# An antibody Fv against a Myb-like domain

A single tryptophan lies among the valines, leucines and many arginines of a largely helical site on a Myb-like domain-containing protein from *Emiliania huxleyi*. This site is the target for an antibody Fv. All structures and binding effects described here are computed, and none is measured.

Target: MSWSAEEDEVIVTAVRELGPRWCAVAARLPSRTDQAIRNRWNRLQQRARVQARQAHNMQAMMHSAAGLVGGIGQPGLHT

Starting Fv: VH: QVQLKQSGPGLVQPSQSLSITCTVSGFSLSSYAFHWVRQSPGKGLEWLGVIWIKGSTEYNTPFTSRLSINKDNSKSQVFFKMNSLQSNDTAIYYCAREYPTLYEYTDYWGQGTLVTVSA VL: DILLTQSPVILSVSPGERVSFSCRASQSIDDFLHWYQQRTNGSPRLLIKYADELASGIPSRFSGSGSGTDFTLSINSVESEDIADYYCQQIYSFPRTFGAGTKLELK

Here is the predicted structure of the unmutated complex.
Amino acid sequence: MSWSAEEDEVIVTAVRELGPRWCAVAARLPSRTDQAIRNRWNRLQQRARVQARQAHNMQAMMHSAAGLVGGIGQPGLHT
Amino acid sequence: QVQLKQSGPGLVQPSQSLSITCTVSGFSLSSYAFHWVRQSPGKGLEWLGVIWIKGSTEYNTPFTSRLSINKDNSKSQVFFKMNSLQSNDTAIYYCAREYPTLYEYTDYWGQGTLVTVSA
Amino acid sequence: DILLTQSPVILSVSPGERVSFSCRASQSIDDFLHWYQQRTNGSPRLLIKYADELASGIPSRFSGSGSGTDFTLSINSVESEDIADYYCQQIYSFPRTFGAGTKLELK
Repeated sequence: MSWSAEEDEVIVTAVRELGPRWCAVAARLPSRTDQAIRNRWNRLQQRARVQARQAHNMQAMMHSAAGLVGGIGQPGLHT
Repeated sequence: QVQLKQSGPGLVQPSQSLSITCTVSGFSLSSYAFHWVRQSPGKGLEWLGVIWIKGSTEYNTPFTSRLSINKDNSKSQVFFKMNSLQSNDTAIYYCAREYPTLYEYTDYWGQGTLVTVSA
Repeated sequence: DILLTQSPVILSVSPGERVSFSCRASQSIDDFLHWYQQRTNGSPRLLIKYADELASGIPSRFSGSGSGTDFTLSINSVESEDIADYYCQQIYSFPRTFGAGTKLELK
């Protein structure tokens, strides 16, 4: 079963508001089980971490190249 | 400047209740979740519970019958209340703010409140 | 509850040495592990989030690694300000649990 962006936003919003209490989150997604929602939440976190690491690596490369040209750094791209 | 300031230390008689107030500044209380953690010589760091942004709570199982966490967004205060204290509840009690992102971590902690339960 | 076992109990080092702290989980917790520093009379301070990501304001001499059950915190050149207790915490499930800690001291 594929997950929609709308469903993903419901998960993120519910966890932010209510915490990762999967029974409570499932009340906002009646077609999904607690386990499926927990698994999707973990995947969303992992995806965000991979994307953040990739962006950091690109920023480090760009700062190195910009240093050679005396150009523009991009501080604070992520933590 | 983010600060979490806890009410001062307490001496509690056995079977009495403990109340700690965590007063926050430098951010909106209504945008964060708050955890309570204690630290004792016998059990080290022990997670007690959390209050989420909309006020729902989760407690560590041994404490569910005697722990209550509440908050007042207008006063920028989080309240911790625990009933029926015994000597093994002697500990330093901390409040901690959970960062409001996709990730779950506590970035700021209160200074701690030493609670001593007389023998 | 997920048990976290930290070893050793005490690390004694000279300034400038590299040190490593071990944390082992009783079941796989993926990378849902944080590291904290606690100086004498201080509150816990977040060092590493999600096994390997430095928290804001933490010096680059700190690093973390691992996933699953085995995790390591490292300091590549110990400074005197690093003298503290170090704790791991799992956030894979509730209740959140902590290791018993490792004390770092100077010889």

Numbering is sequential along each chain and follows no antibody scheme. At the start, CDR-H2 lies along target residues R16 to P20, CDR-H3 reaches target W41 and its helix, and VL aspartates pair with target R49 and R53. Each candidate is made from, and compared with, the best design so far, called the reference.

## 1. VH W52Y/I53T

In CDR-H2, VH W52 covers target L18, G19 and P20 and hydrogen-bonds to the L18 backbone, while VH I53 rests against target R16. The double mutation is predicted to be neutral, and the starting design remains the reference.

VH Y52 covers the same stretch without the hydrogen bond. VH T53 adds hydrogen bonds to the target R16 backbone, and VH E58 gains a salt bridge with target R21. Gains and losses may cancel.

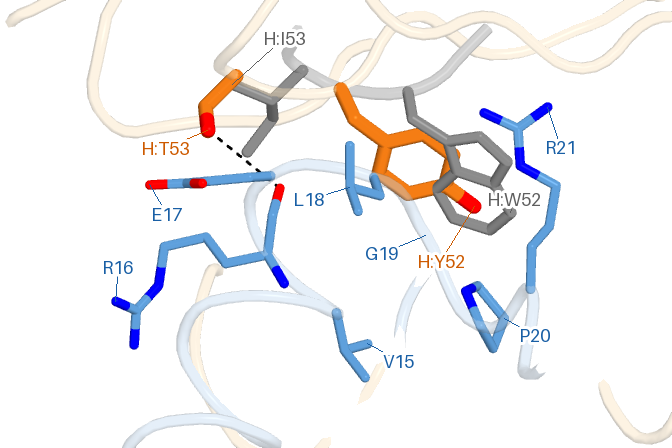
VH W52Y/I53T beside target R16 to R21, with old side chains in gray, new ones in orange and target residues in blue. In every panel, a dashed line is a polar contact in that particular model; the description keeps to bonds found in a majority of the models.

## 2. VH E104P

VH E104, in CDR-H3, only grazes target V15, P20, W41 and Q45. Its replacement by proline is computed to be favorable and enters the reference.

The proline makes no lasting contact. VH L102 gains target A48, while VH Y103 loses its hydrogen bond to that residue's backbone and VL F32 leaves target N42. These changes do not clearly explain the gain. Proline may stiffen the loop, or removing a charge near nonpolar surface may help.

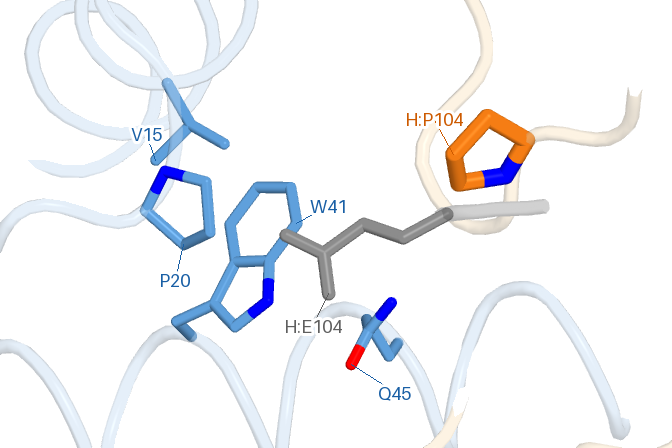
VH E104P with target V15, P20, W41 and Q45.

## 3. VH I53K

In this reference, VH I53 lies against target R16 and shares a main-chain hydrogen bond with target E17. With lysine here, predicted binding is much weaker, and the mutation is dropped.

The complex cannot be modelled reliably, so no new contacts can be described. A positive charge beside target R16 is a plausible but unconfirmed cause.

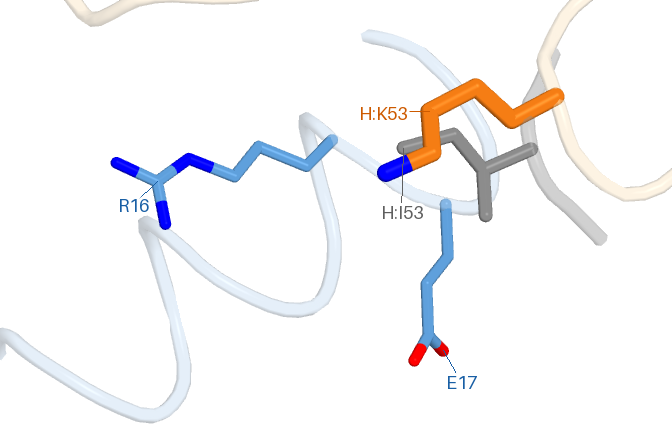
VH I53K with target R16 and E17.

## 4. VH P100F

VH P100, in CDR-H3, touches only target R16. The phenylalanine candidate outperforms the reference in silico and replaces it.

The Fv settles in a different position, and the ring reaches target V12, V15 and W41 as well as R16. It probably buries a hydrophobic patch that proline is too small to cover.

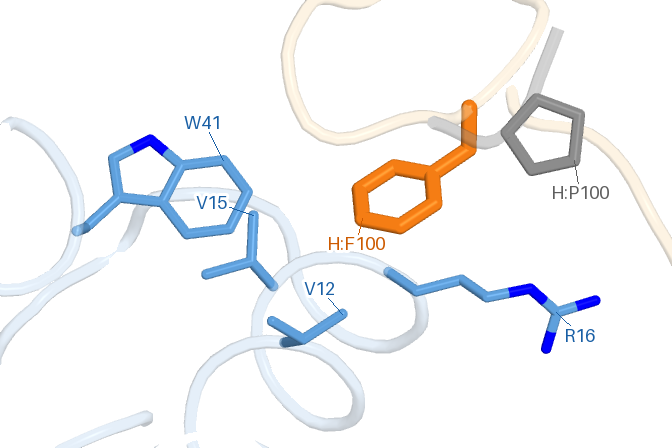
VH P100F with target V12, V15, R16 and W41.

## 5. VH K54L and VL F32I

VH K54 contacts target E17 and shares a main-chain hydrogen bond with it. VL F32, in CDR-L1, now leans on target Q45. Together the mutations are predicted to be beneficial, and both are carried forward.

VH L54 keeps the E17 contacts and adds target L18, a natural partner for a leucine, while VL I32 meets target R49. As the Fv moves, VH S56 gains target R21 and VH L102 gains target V12. VH Y103 leaves target A48, and VL Y50 and D52 lose their polar bonds to target R49. Better nonpolar packing may outweigh these losses, but neither mutation can be credited alone.

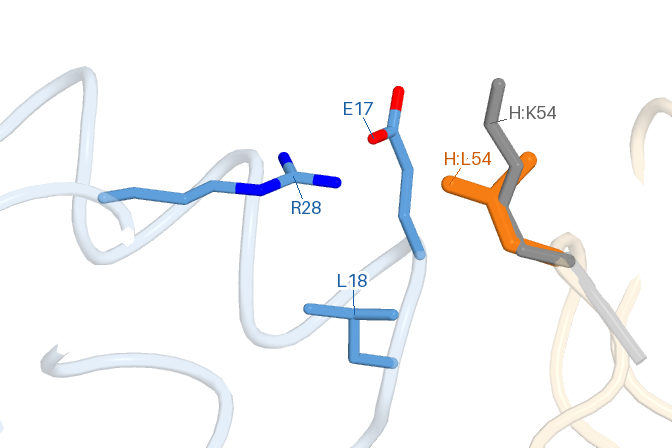
VH K54L with target E17, L18 and R28.

## 6. VL E53T/F94L

VL E53, in CDR-L2, has no persistent partner, and VL F94, in CDR-L3, just brushes target P20. This candidate underperforms in silico, so the reference stands.

VL T53 comes into faint contact with target H56, and VL L94 has no stable contact. Such marginal changes explain little. Losing a negative charge near an arginine-rich surface could matter, as could losing the ring.

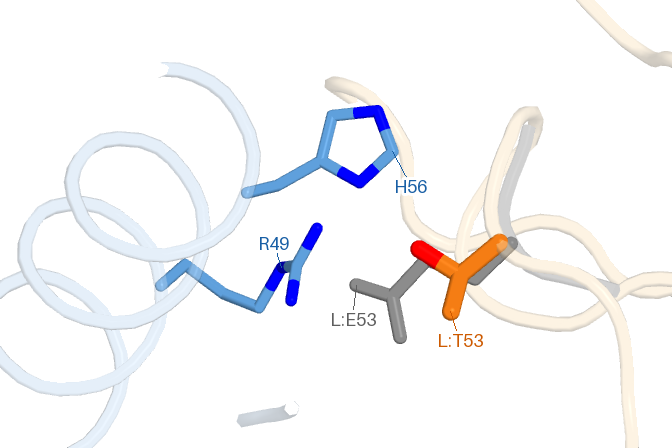
VL E53T with target R49 and H56.

## 7. VH L54S/F100P

VH L54 contacts target E17 and L18, and VH F100 covers target V12, V15 and R16. The pair of mutations is predicted to be strongly deleterious and is not kept.

VH S54 retains the main-chain bond and adds a hydrogen bond to the target E17 backbone, but gives up the packing against E17 and L18. VH P100 reaches only target R16. The Fv is displaced, and VH Y103 leaves target Q45. The added hydrogen bond appears to be poor compensation for nonpolar contact lost at both positions.

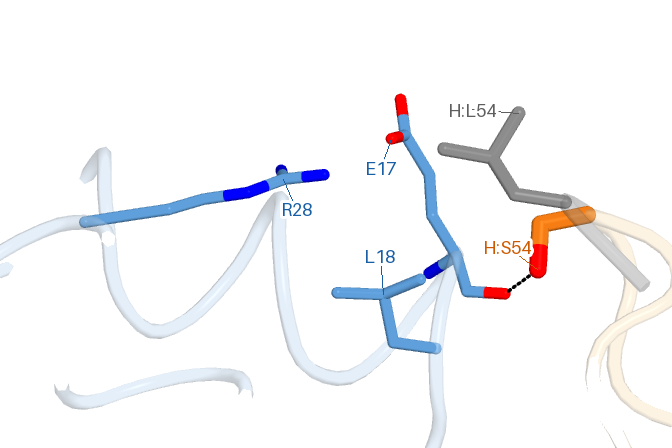
VH L54S with target E17, L18 and R28.

## 8. VH F100L

Here leucine alone replaces the VH ring that spans target V12, V15 and R16. Predicted binding is far weaker, and phenylalanine stays.

VH L100 keeps only target R16. The binding geometry changes, separating VH Y103 from target Q45 and VL I32 from target R49. Hydrophobicity alone seems insufficient, since leucine lacks the reach and flat face of the ring.

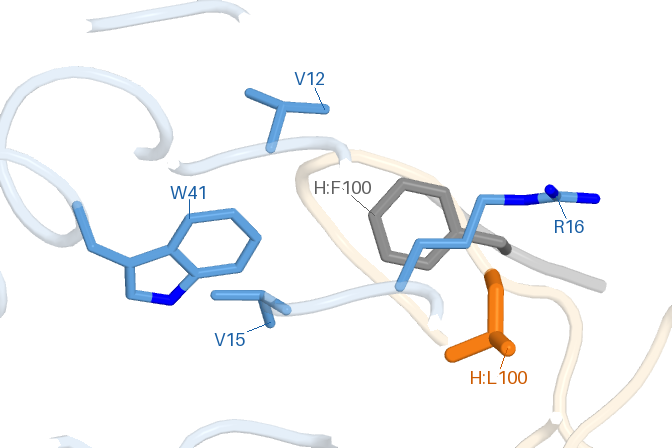
VH F100L with target V12, V15, R16 and W41.

## 9. VH I53V

VH I53 now lies against both target R16 and E17 and keeps its main-chain bond to E17. Shortening it to valine is computed to be unfavorable, leaving the reference unchanged.

Valine has the same partners. Elsewhere VH F100 gains target W41 and VH Y103 gains target A48, while VH L102 loses target V12. The contacts offer no clear explanation, though a shorter side chain may fit less snugly.

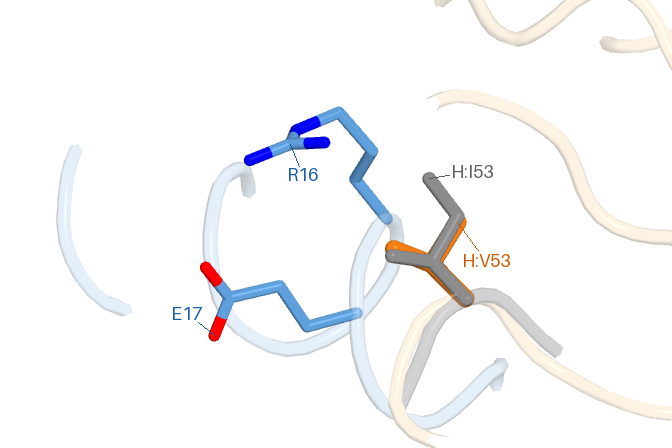
VH I53V with target R16 and E17.

## 10. VH I53Y

Tyrosine puts an aromatic ring where VH I53 meets target R16 and E17. The candidate underperforms in silico by a wide margin and is discarded.

VH Y53 touches both residues, but the main-chain bond to E17 disappears and the Fv repositions. VH F100 trades target V12 for W41, and VH Y103 trades target Q45 for A52. The ring is probably too bulky to let CDR-H2 lie close to the target backbone.

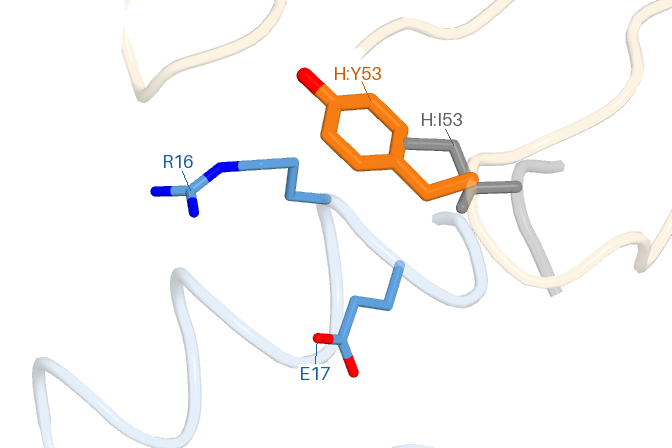
VH I53Y with target R16 and E17.

## 11. VH L54G and VL Y50Q

VH L54 packs against target E17 and L18. VL Y50, in CDR-L2, lies along target R49 and forms a backbone hydrogen bond with target R53. The combination is predicted to be deleterious, and neither mutation is retained.

VH G54 keeps only the main-chain bond to target E17. VL Q50 still contacts target R49, and the backbone bond moves there. Nearby, VH I53 loses packing against target E17, and VH S56 loses target L18 and R21. New contacts elsewhere, including a salt bridge from VL D52 to target R49, apparently do not compensate. Looser CDR-H2 packing is a likely contributor, although the VL change may share the cost.

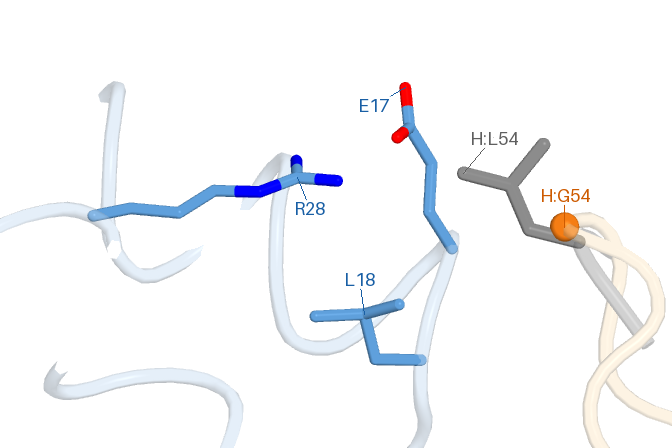
VH L54G with target E17, L18 and R28.

## 12. VH I53Q and VL E53N

VH I53 contacts target R16 and E17, whereas VL E53 has no regular partner. With amides at both positions, predicted binding is essentially unchanged, and the reference is kept.

VH Q53 preserves the packing and the main-chain bond, and VL N53 skims target H56. Unless the two effects offset each other, VH position 53 accepts an uncharged polar residue of moderate size, and the charge of VL E53 matters little.

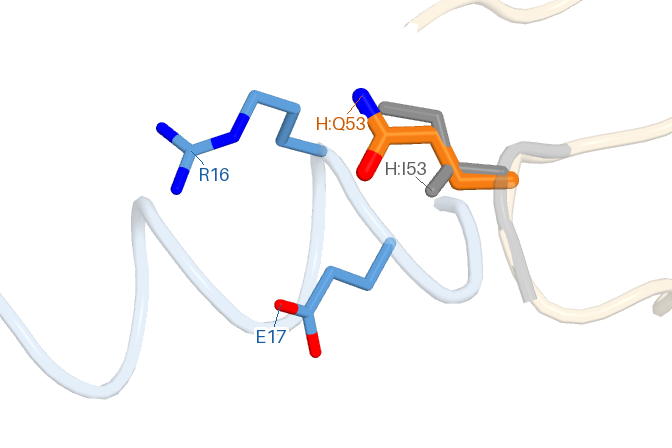
VH I53Q with target R16 and E17.

## 13. VH F100V

A small branched side chain replaces VH F100 and its cover over target V12, V15 and R16. The mutation is computed to be highly unfavorable and is set aside.

Like proline and leucine, valine touches only target R16. CDR-H2 also loosens, with VH I53, L54 and S56 losing packing against target E17, L18 and R21, respectively. The ring may therefore help seat the neighboring loop as well as cover the valines.

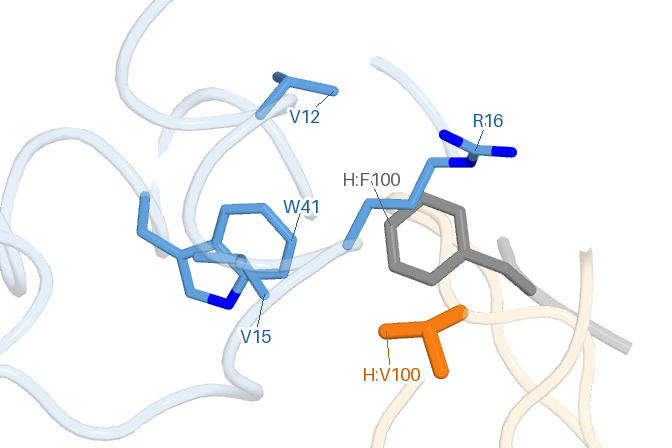
VH F100V with target V12, V15, R16 and W41.

## 14. VL I32T

VL I32 rests against target R49. Threonine, similarly branched but smaller and polar, makes predicted binding weaker, so isoleucine is retained.

VL T32 has no sustained contact, and the Fv adjusts its position. VH S56 loses target R21 and VH L102 loses target V12, while contacts form with target W41, A48 and R49. Isoleucine probably suits the hydrocarbon stem of the arginine better.

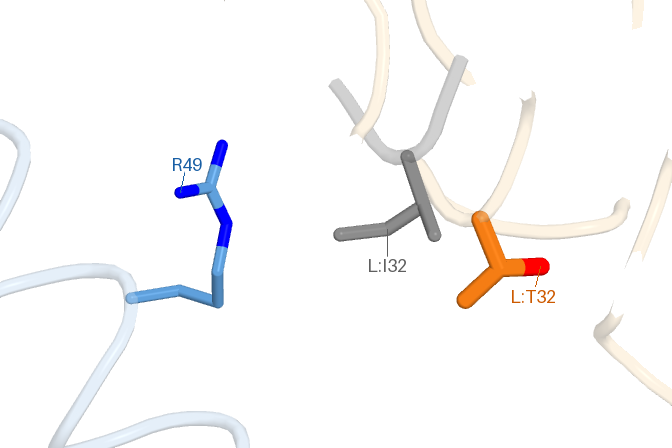
VL I32T with target R49.

## 15. VH S56G

VH S56, in CDR-H2, hydrogen-bonds to the target L18 backbone and touches target R21. Removing its side chain is predicted to be neutral, and the reference does not change.

Glycine loses the hydrogen bond and only grazes target R21. That bond seems to add little, perhaps because water can satisfy the same groups.

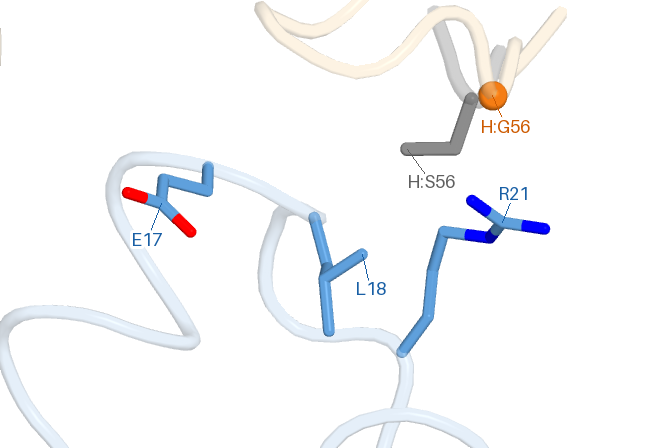
VH S56G with target E17, L18 and R21.

## What the target wants from a binder

The best design is candidate 5, which carries VH K54L/P100F/E104P and VL F32I. Its interface is modelled with confidence, and its predicted binding is much stronger than that of the starting Fv.

Final Fv: VH: QVQLKQSGPGLVQPSQSLSITCTVSGFSLSSYAFHWVRQSPGKGLEWLGVIWILGSTEYNTPFTSRLSINKDNSKSQVFFKMNSLQSNDTAIYYCAREYFTLYPYTDYWGQGTLVTVSA VL: DILLTQSPVILSVSPGERVSFSCRASQSIDDILHWYQQRTNGSPRLLIKYADELASGIPSRFSGSGSGTDFTLSINSVESEDIADYYCQQIYSFPRTFGAGTKLELK

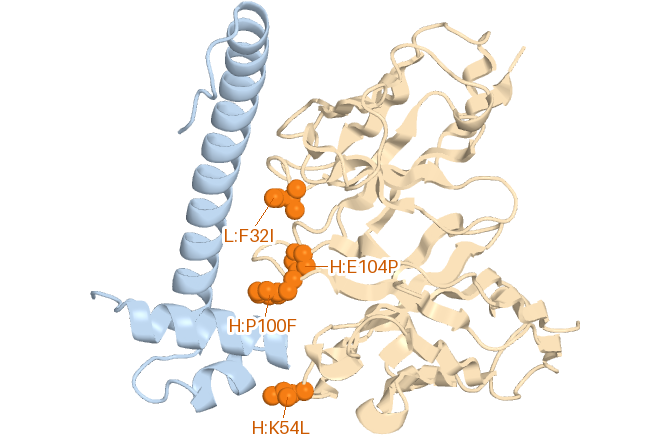
The final complex, with the target in pale blue, the Fv in pale orange and side chains that differ from the start as orange spheres.

The predictions favor a hydrophobic center supplied by CDR-H3. The clearest preference is phenylalanine at VH 100, over target V12, V15 and R16. Beside it, VH L102 contacts target V12, W41, L44, Q45 and A48, and VH Y103 meets target Q45 and R49, though neither is varied. Proline is preferred to glutamate at VH 104.

In CDR-H2, the predictions favor close packing and main-chain hydrogen bonds to target E17. VH W52 covers target L18 to R21. VH 53 suits isoleucine, with threonine and glutamine tolerated in paired mutations. Leucine at VH 54 reaches target L18, although its support also comes only from pairs. VH 56 can do without a side chain.

On the VL side, the favored design sets I32 and Y50 against target R49, while D31 and D52 offer negative charge to the R49 and R53 pair.

The predictions argue against smaller, nonaromatic residues at VH 100, against lysine, tyrosine or valine at VH 53, and against threonine at VL 32. More tentatively, they disfavor trading the packing of VH L54 for serine or glycine.